The binder covers a mostly helical surface of RelE, the mRNA-cleaving toxin of the bacterial RelBE toxin-antitoxin system. A lysine-rich stretch forms one side of this surface, and an exposed phenylalanine flanked by acidic residues forms the other. The binder is a 118-residue nanobody, numbered sequentially rather than by an antibody scheme. All structures and outcomes here are computed, and none has been measured.

Target sequence: MVVQYNKKFLKDLSSLPKKDRDKIENFVFDEINQYNSSSEINKLEKLSGYQHYYKIRFGNFRIGIKLENESLTFERVLHRKEIYKLFP

Starting binder sequence: EVQLVESGGGLVQPGGSLRLSCAASDYTFSDYIVGWYRQAPGKGREFVAAILPSGYTAYADSVKGRFTISRDNSKNTVYLQMNSLRAEDTAVYYCAALDPSDIDTDYWGQGTQVTVSS

Predicted structure:
Amino acid sequence: MVVQYNKKFLKDLSSLPKKDRDKIENFVFDEINQYNSSSEINKLEKLSGYQHYYKIRFGNFRIGIKLENESLTFERVLHRKEIYKLFP
Amino acid sequence: EVQLVESGGGLVQPGGSLRLSCAASDYTFSDYIVGWYRQAPGKGREFVAAILPSGYTAYADSVKGRFTISRDNSKNTVYLQMNSLRAEDTAVYYCAALDPSDIDTDYWGQGTQVTVSS
């Protein structure tokens, strides 16, 4: 599984409150590498009405993910009130 | 506007080392996410490493343990120390400055070639 980071994701992450940012940073940069395939990620929820697009919940925040075959791209991380307006 | 100049690329043998530098013209460089991306012939541009304003460093799994990103804010410069180089590391390496306050604006250098001979 190849992990990629969209530039907008990095910007979103840098703008989060410290407590949430620290937890999410650890997941997306360290913990994610423990998985061999996306099917091993229990937290992954498909976005209704879209192929290839998923989310992960972290408190009040949502991580937007695009999955294509062998690649997982972190696309956005936004407050739950905003992500469905801007992602995909 | 931020202008970025990469340097330090070159030809090395497998197992060798290079240090890339990314110097910026803008004194607010410390507020940016600075990343290294690379593009091999016939492939898309891929993430290599980033250093966030928080100081957090992130690496692609393929380079973790071999590459180290660091920042010297007094010199407006970010470095990529590349050790244990392999043929698959051959690419043009680009420095990028990503402004967290402006979702649509990114700044890119012109790139520096890294070639690892097989």

Initially, the binder's CDR3 lies across target K7, K8, K11 and S14, CDR1 reaches L10, K11 and S14, and CDR2 meets E25, F29 and D30. Each mutant carries one binder change and is compared with the reference, the best design so far.

## Mutant 1: L98I

L98I is strongly disfavored by the calculation. In the starting design, L98 of CDR3 rests against target K7 and K11, whereas the mutant yields no reliable complex. Isoleucine is equally hydrophobic but branches nearer the backbone, which suggests that shape matters here.

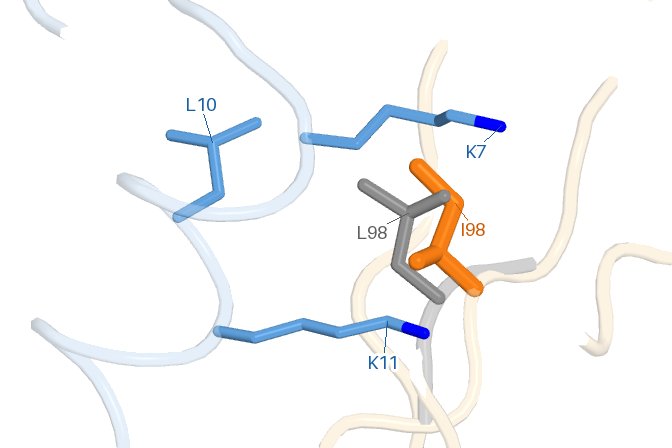
L98I beside target K7, L10 and K11, with the old side chain in gray, the new one in orange and target residues in blue. Dashes in these pictures mark polar contacts in a single prediction; some don't hold up in repeat predictions, and the text doesn't count them.

## Mutant 2: P100I

P100I is predicted to bind more tightly and becomes the reference. Proline at this CDR3 position touches target S14, while isoleucine reaches both S14 and S15, plausibly covering more of the helix. Elsewhere, binder L52 meets target F29 and binder S54 hydrogen-bonds to target E25, so the benefit may not be purely local.

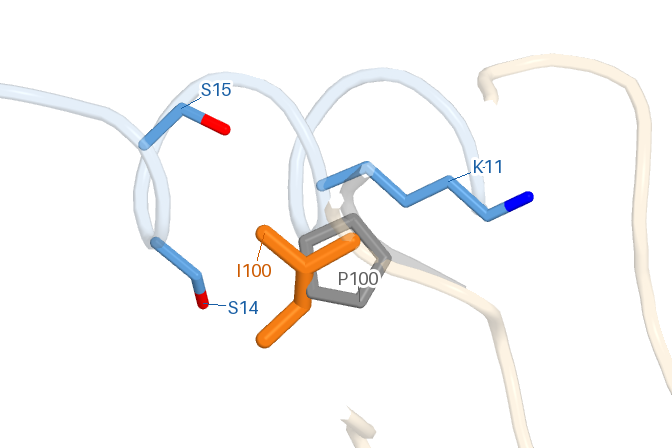
P100I with target K11, S14 and S15.

## Mutant 3: I33N

Predicted affinity is much lower with I33N. The CDR1 isoleucine contacts target L10 and K11. Asparagine still touches L10 and hydrogen-bonds to its backbone and to target S14, but leaves K11. These bonds probably fail to repay the cost of removing water from an amide beside a leucine.

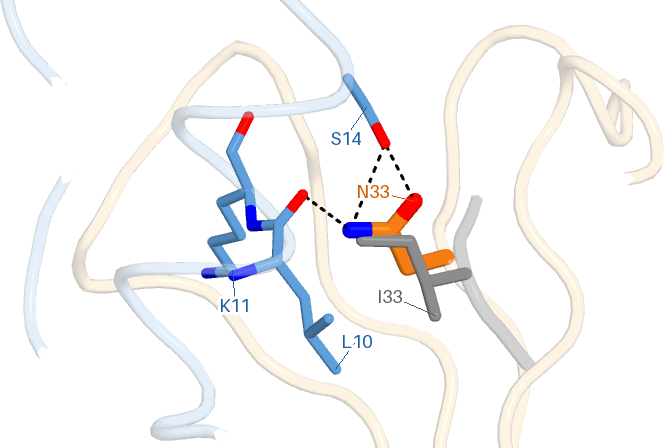
I33N with target L10, K11 and S14.

## Mutant 4: L98N

L98N underperforms badly in silico, and the model cannot place the binder with confidence. Leucine presumably lies along the hydrocarbon stems of target K7 and K11, a role poorly suited to a shorter, polar side chain.

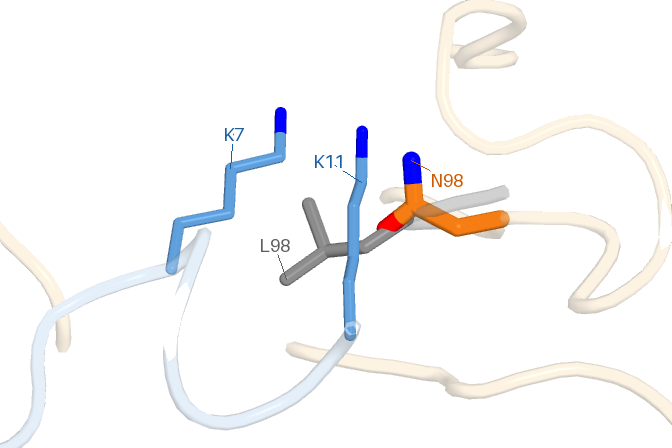
L98N with target K7 and K11.

## Mutant 5: D106E

D106E is predicted to bind far more weakly. The CDR3 aspartate forms salt bridges with target K7 and K11, but glutamate keeps only the one to K7. CDR2 also loses contacts with target E25, F29 and D30. Charge alone appears insufficient, since one extra methylene may misplace the carboxylate.

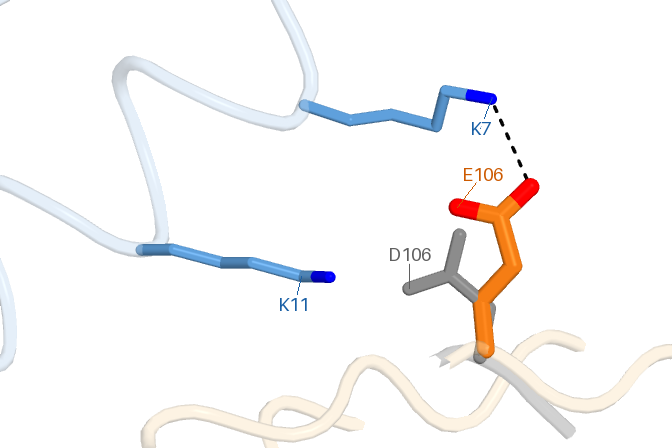
D106E with target K7 and K11.

## Mutant 6: L52K

The calculation strongly disfavors L52K. The CDR2 leucine lies against target F29, and no dependable pose emerges with lysine. A likely cause is the loss of a nonpolar partner for the ring, perhaps compounded by a positive charge near target R21.

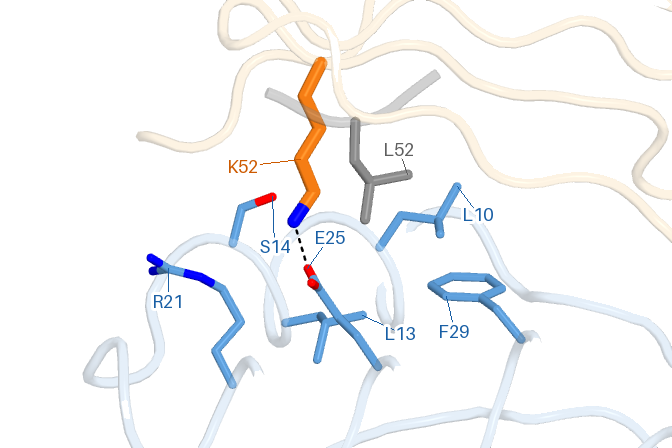
L52K with target L10, L13, S14, R21, E25 and F29.

## Mutant 7: Y56R

Y56R outperforms the reference in silico and replaces it, giving P100I+Y56R. The CDR2 tyrosine contacts target E25 and F29 and hydrogen-bonds to D30. Arginine keeps the first two contacts, forms salt bridges with E25 and D30, and hydrogen-bonds to target N26. Its long stem and charged tip appear well matched to a ring flanked by acids, although binder I100 loses contact with target S15.

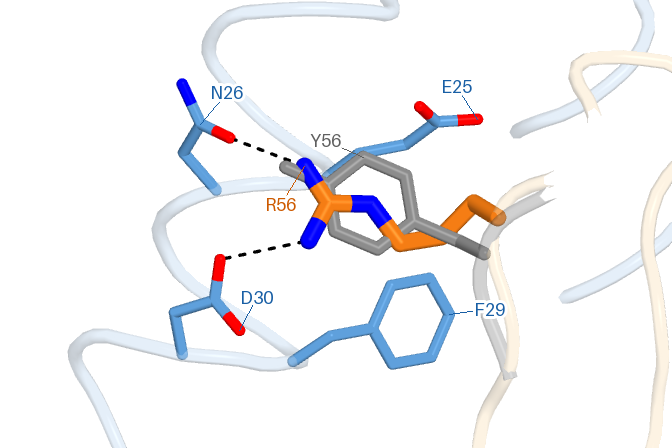
Y56R with target E25, N26, F29 and D30.

## Mutant 8: I103L

Predicted affinity is essentially unchanged by I103L, and the reference stays. Both CDR3 residues contact target K8 and K11 and hydrogen-bond to K11 through their backbone. Branching seems unimportant here, and losing the link from binder R56 to target N26 carries no evident cost.

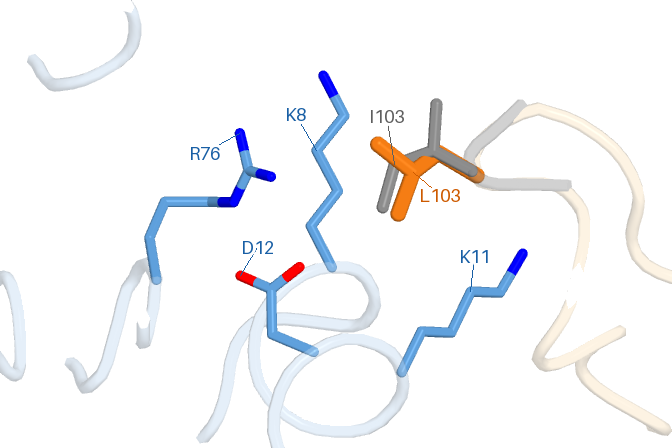
I103L with target K8, K11, D12 and R76.

## Mutant 9: L98V

With L98V, predicted affinity falls sharply. No credible complex is obtained, so new contacts cannot be assessed. Valine is shorter than leucine and branches early like isoleucine, which may keep it from fitting against target K7 and K11.

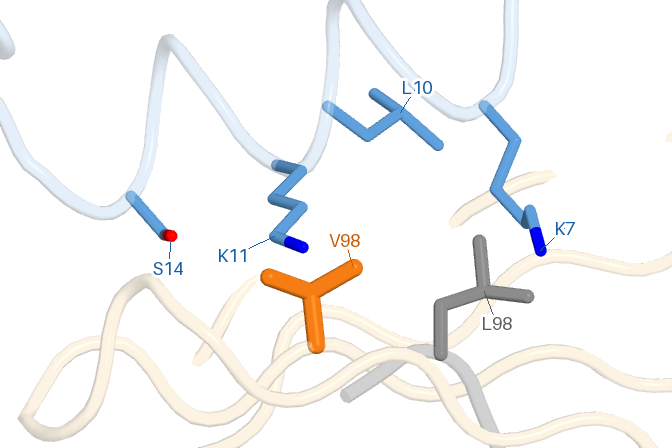
L98V with target K7, L10, K11 and S14.

## Mutant 10: P53D

P53D underperforms in silico. The CDR2 proline only grazes target S14, whereas aspartate hydrogen-bonds to it and forms a salt bridge with target R21. However, binder S54 loses its bond to target E25, and framework Y37 and D61 lose contact with target K7 and the V3 backbone. Removing the rigid proline may unsettle the loop enough to outweigh the gains.

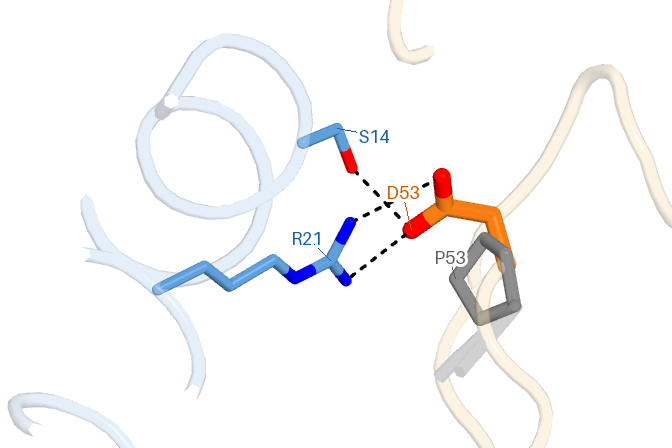
P53D with target S14 and R21.

## Mutant 11: I33V

I33V is favored by the calculation, making P100I+Y56R+I33V the reference. Valine keeps the contact with target L10 and gives up K11. Meanwhile, binder L52, P53 and I100 gain contacts with target L13, S14 and S15, respectively. A smaller side chain that remains nonpolar, unlike asparagine, may let the neighboring loops settle closer.

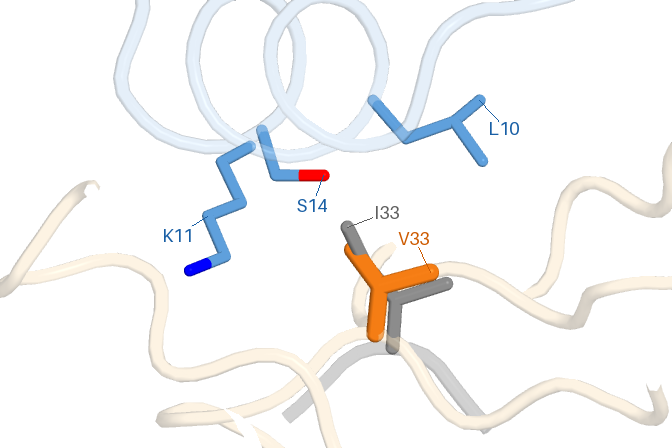
I33V with target L10, K11 and S14.

## Mutant 12: I103W

I103W is predicted to bind much more weakly. Tryptophan retains the contact and backbone hydrogen bond with target K11, but trades target K8 for R76. Since leucine is tolerated, the large ring probably fits poorly where a medium aliphatic side chain lies against both lysines.

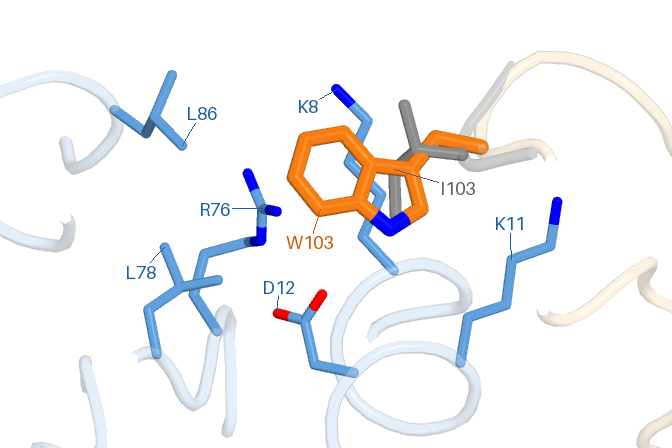
I103W with target K8, K11, D12, R76, L78 and L86.

## Mutant 13: R56Y

Restoring tyrosine with R56Y lowers predicted affinity markedly. The ring still contacts target E25 and F29, but the salt bridges to E25 and D30 and the hydrogen bond to N26 disappear. Binder L52 also leaves target F29. Together with mutant 7, this supports a preference for positive charge at this position.

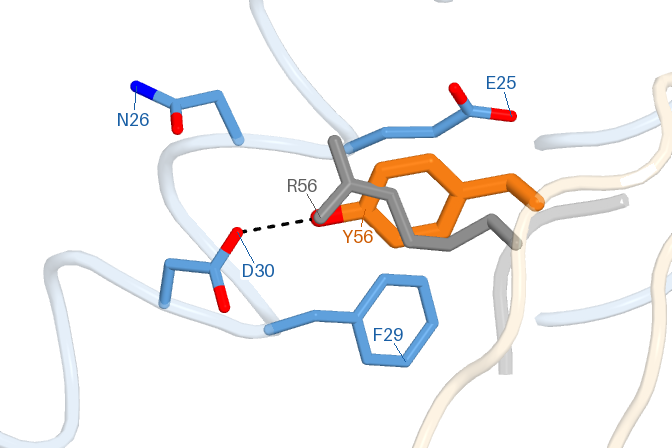
R56Y with target E25, N26, F29 and D30.

## Mutant 14: L52D

The calculation disfavors L52D. Leucine now contacts both L13 and F29 of the target, and aspartate exchanges them for a salt bridge with R21. Binder P53 and S54 also lose their links to target S14 and E25. Both charges have now fared worse than leucine, implying that nonpolar contact is worth more here than an ion pair.

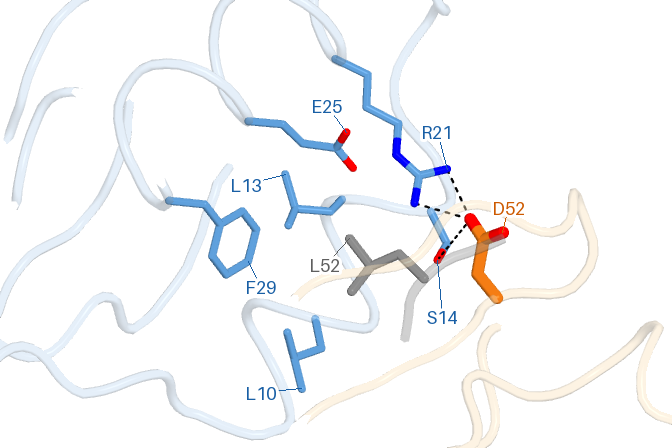
L52D with target L10, L13, S14, R21, E25 and F29.

## Mutant 15: I100G

I100G is predicted to bind more weakly. Glycine makes a backbone hydrogen bond to target S15 but lacks the side chain that covers S14 and S15. As in the comparison with proline, broader coverage seems to help, and glycine may also loosen CDR3.

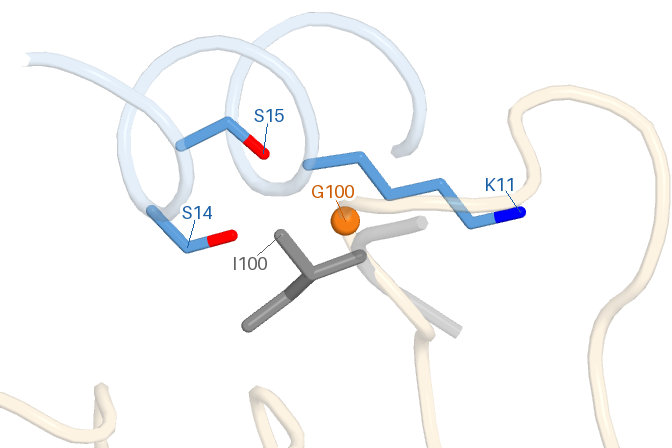
I100G with target K11, S14 and S15.

## Mutant 16: D106L

D106L falls far below the reference in silico, and its binding pose is unresolved. Leucine resembles aspartate in branching but cannot form salt bridges with target K7 and K11, which probably explains the loss.

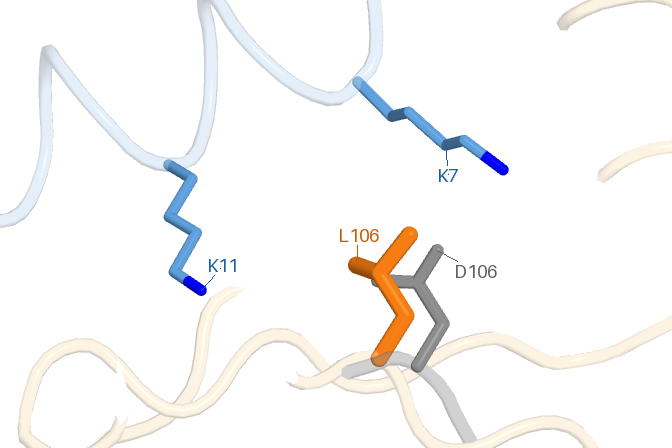
D106L with target K7 and K11.

## Mutant 17: L98Q

Predicted affinity is far lower for L98Q. Glutamine contacts target K7 and K11 just as leucine does, while binder I100 and I103 lose contact with target S15 and K8. These shifts do not fully explain so large an effect. The four substitutions together suggest a need for both the shape and the nonpolar character of leucine.

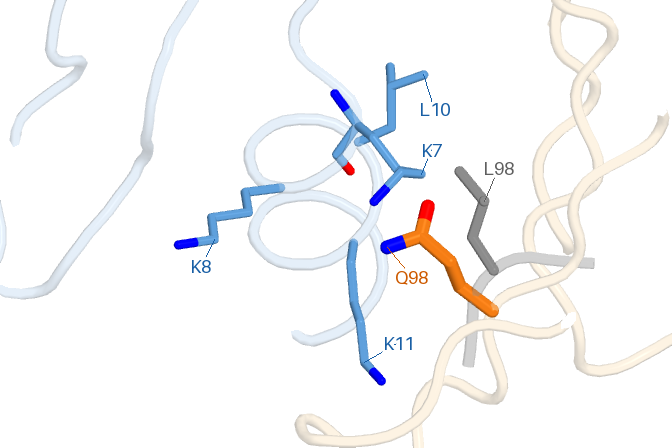
L98Q with target K7, K8, L10 and K11.

## Mutant 18: D106G

D106G is heavily disfavored by the calculation and gives no trustworthy pose. Glycine removes the carboxylate that bridges target K7 and K11. Along with the glutamate and leucine results, this points to a need for negative charge at the reach of aspartate.

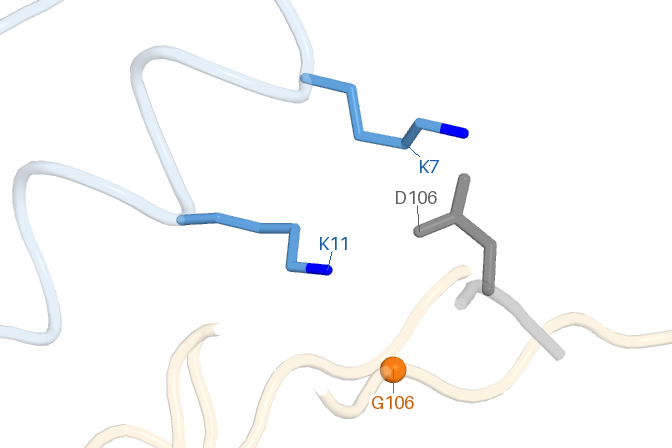
D106G with target K7 and K11.

## Final design and target preferences

The best design is mutant 11, which carries I33V+Y56R+P100I. It is predicted to bind far more tightly than the starting design, and its interface is modelled with confidence.

Final binder sequence: EVQLVESGGGLVQPGGSLRLSCAASDYTFSDYVVGWYRQAPGKGREFVAAILPSGRTAYADSVKGRFTISRDNSKNTVYLQMNSLRAEDTAVYYCAALDISDIDTDYWGQGTQVTVSS

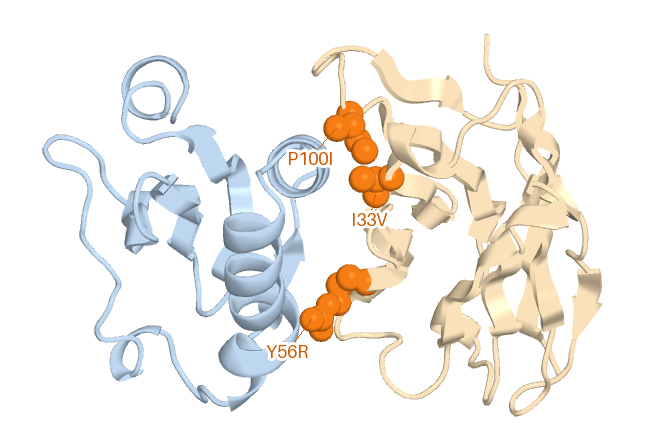
The whole final complex, with the target in pale blue, the binder in pale orange and the side chains that differ from the start as orange spheres.

At the target's lysine-rich stretch, the predictions favor leucine at binder position 98 and aspartate at 106, both engaging K7 and K11. Even conservative changes to these two are costly. Binder position 103 accepts isoleucine or leucine, and its backbone joins those of binder D102 and T105 in hydrogen-bonding to target K11. Further along, the predictions favor a small nonpolar valine at binder position 33 against target L10, and isoleucine at 100 over target S14 and S15.

Around target F29, they favor leucine at binder position 52, the original proline at 53, and arginine at 56 to pair with target E25 and D30. The changes to avoid are polar or charged side chains at the nonpolar positions 33, 52 and 98, a bulky ring at 103, and glycine at 100 or 106. New hydrogen bonds or salt bridges are not favored when they come at the expense of nonpolar contact or, apparently, loop shape.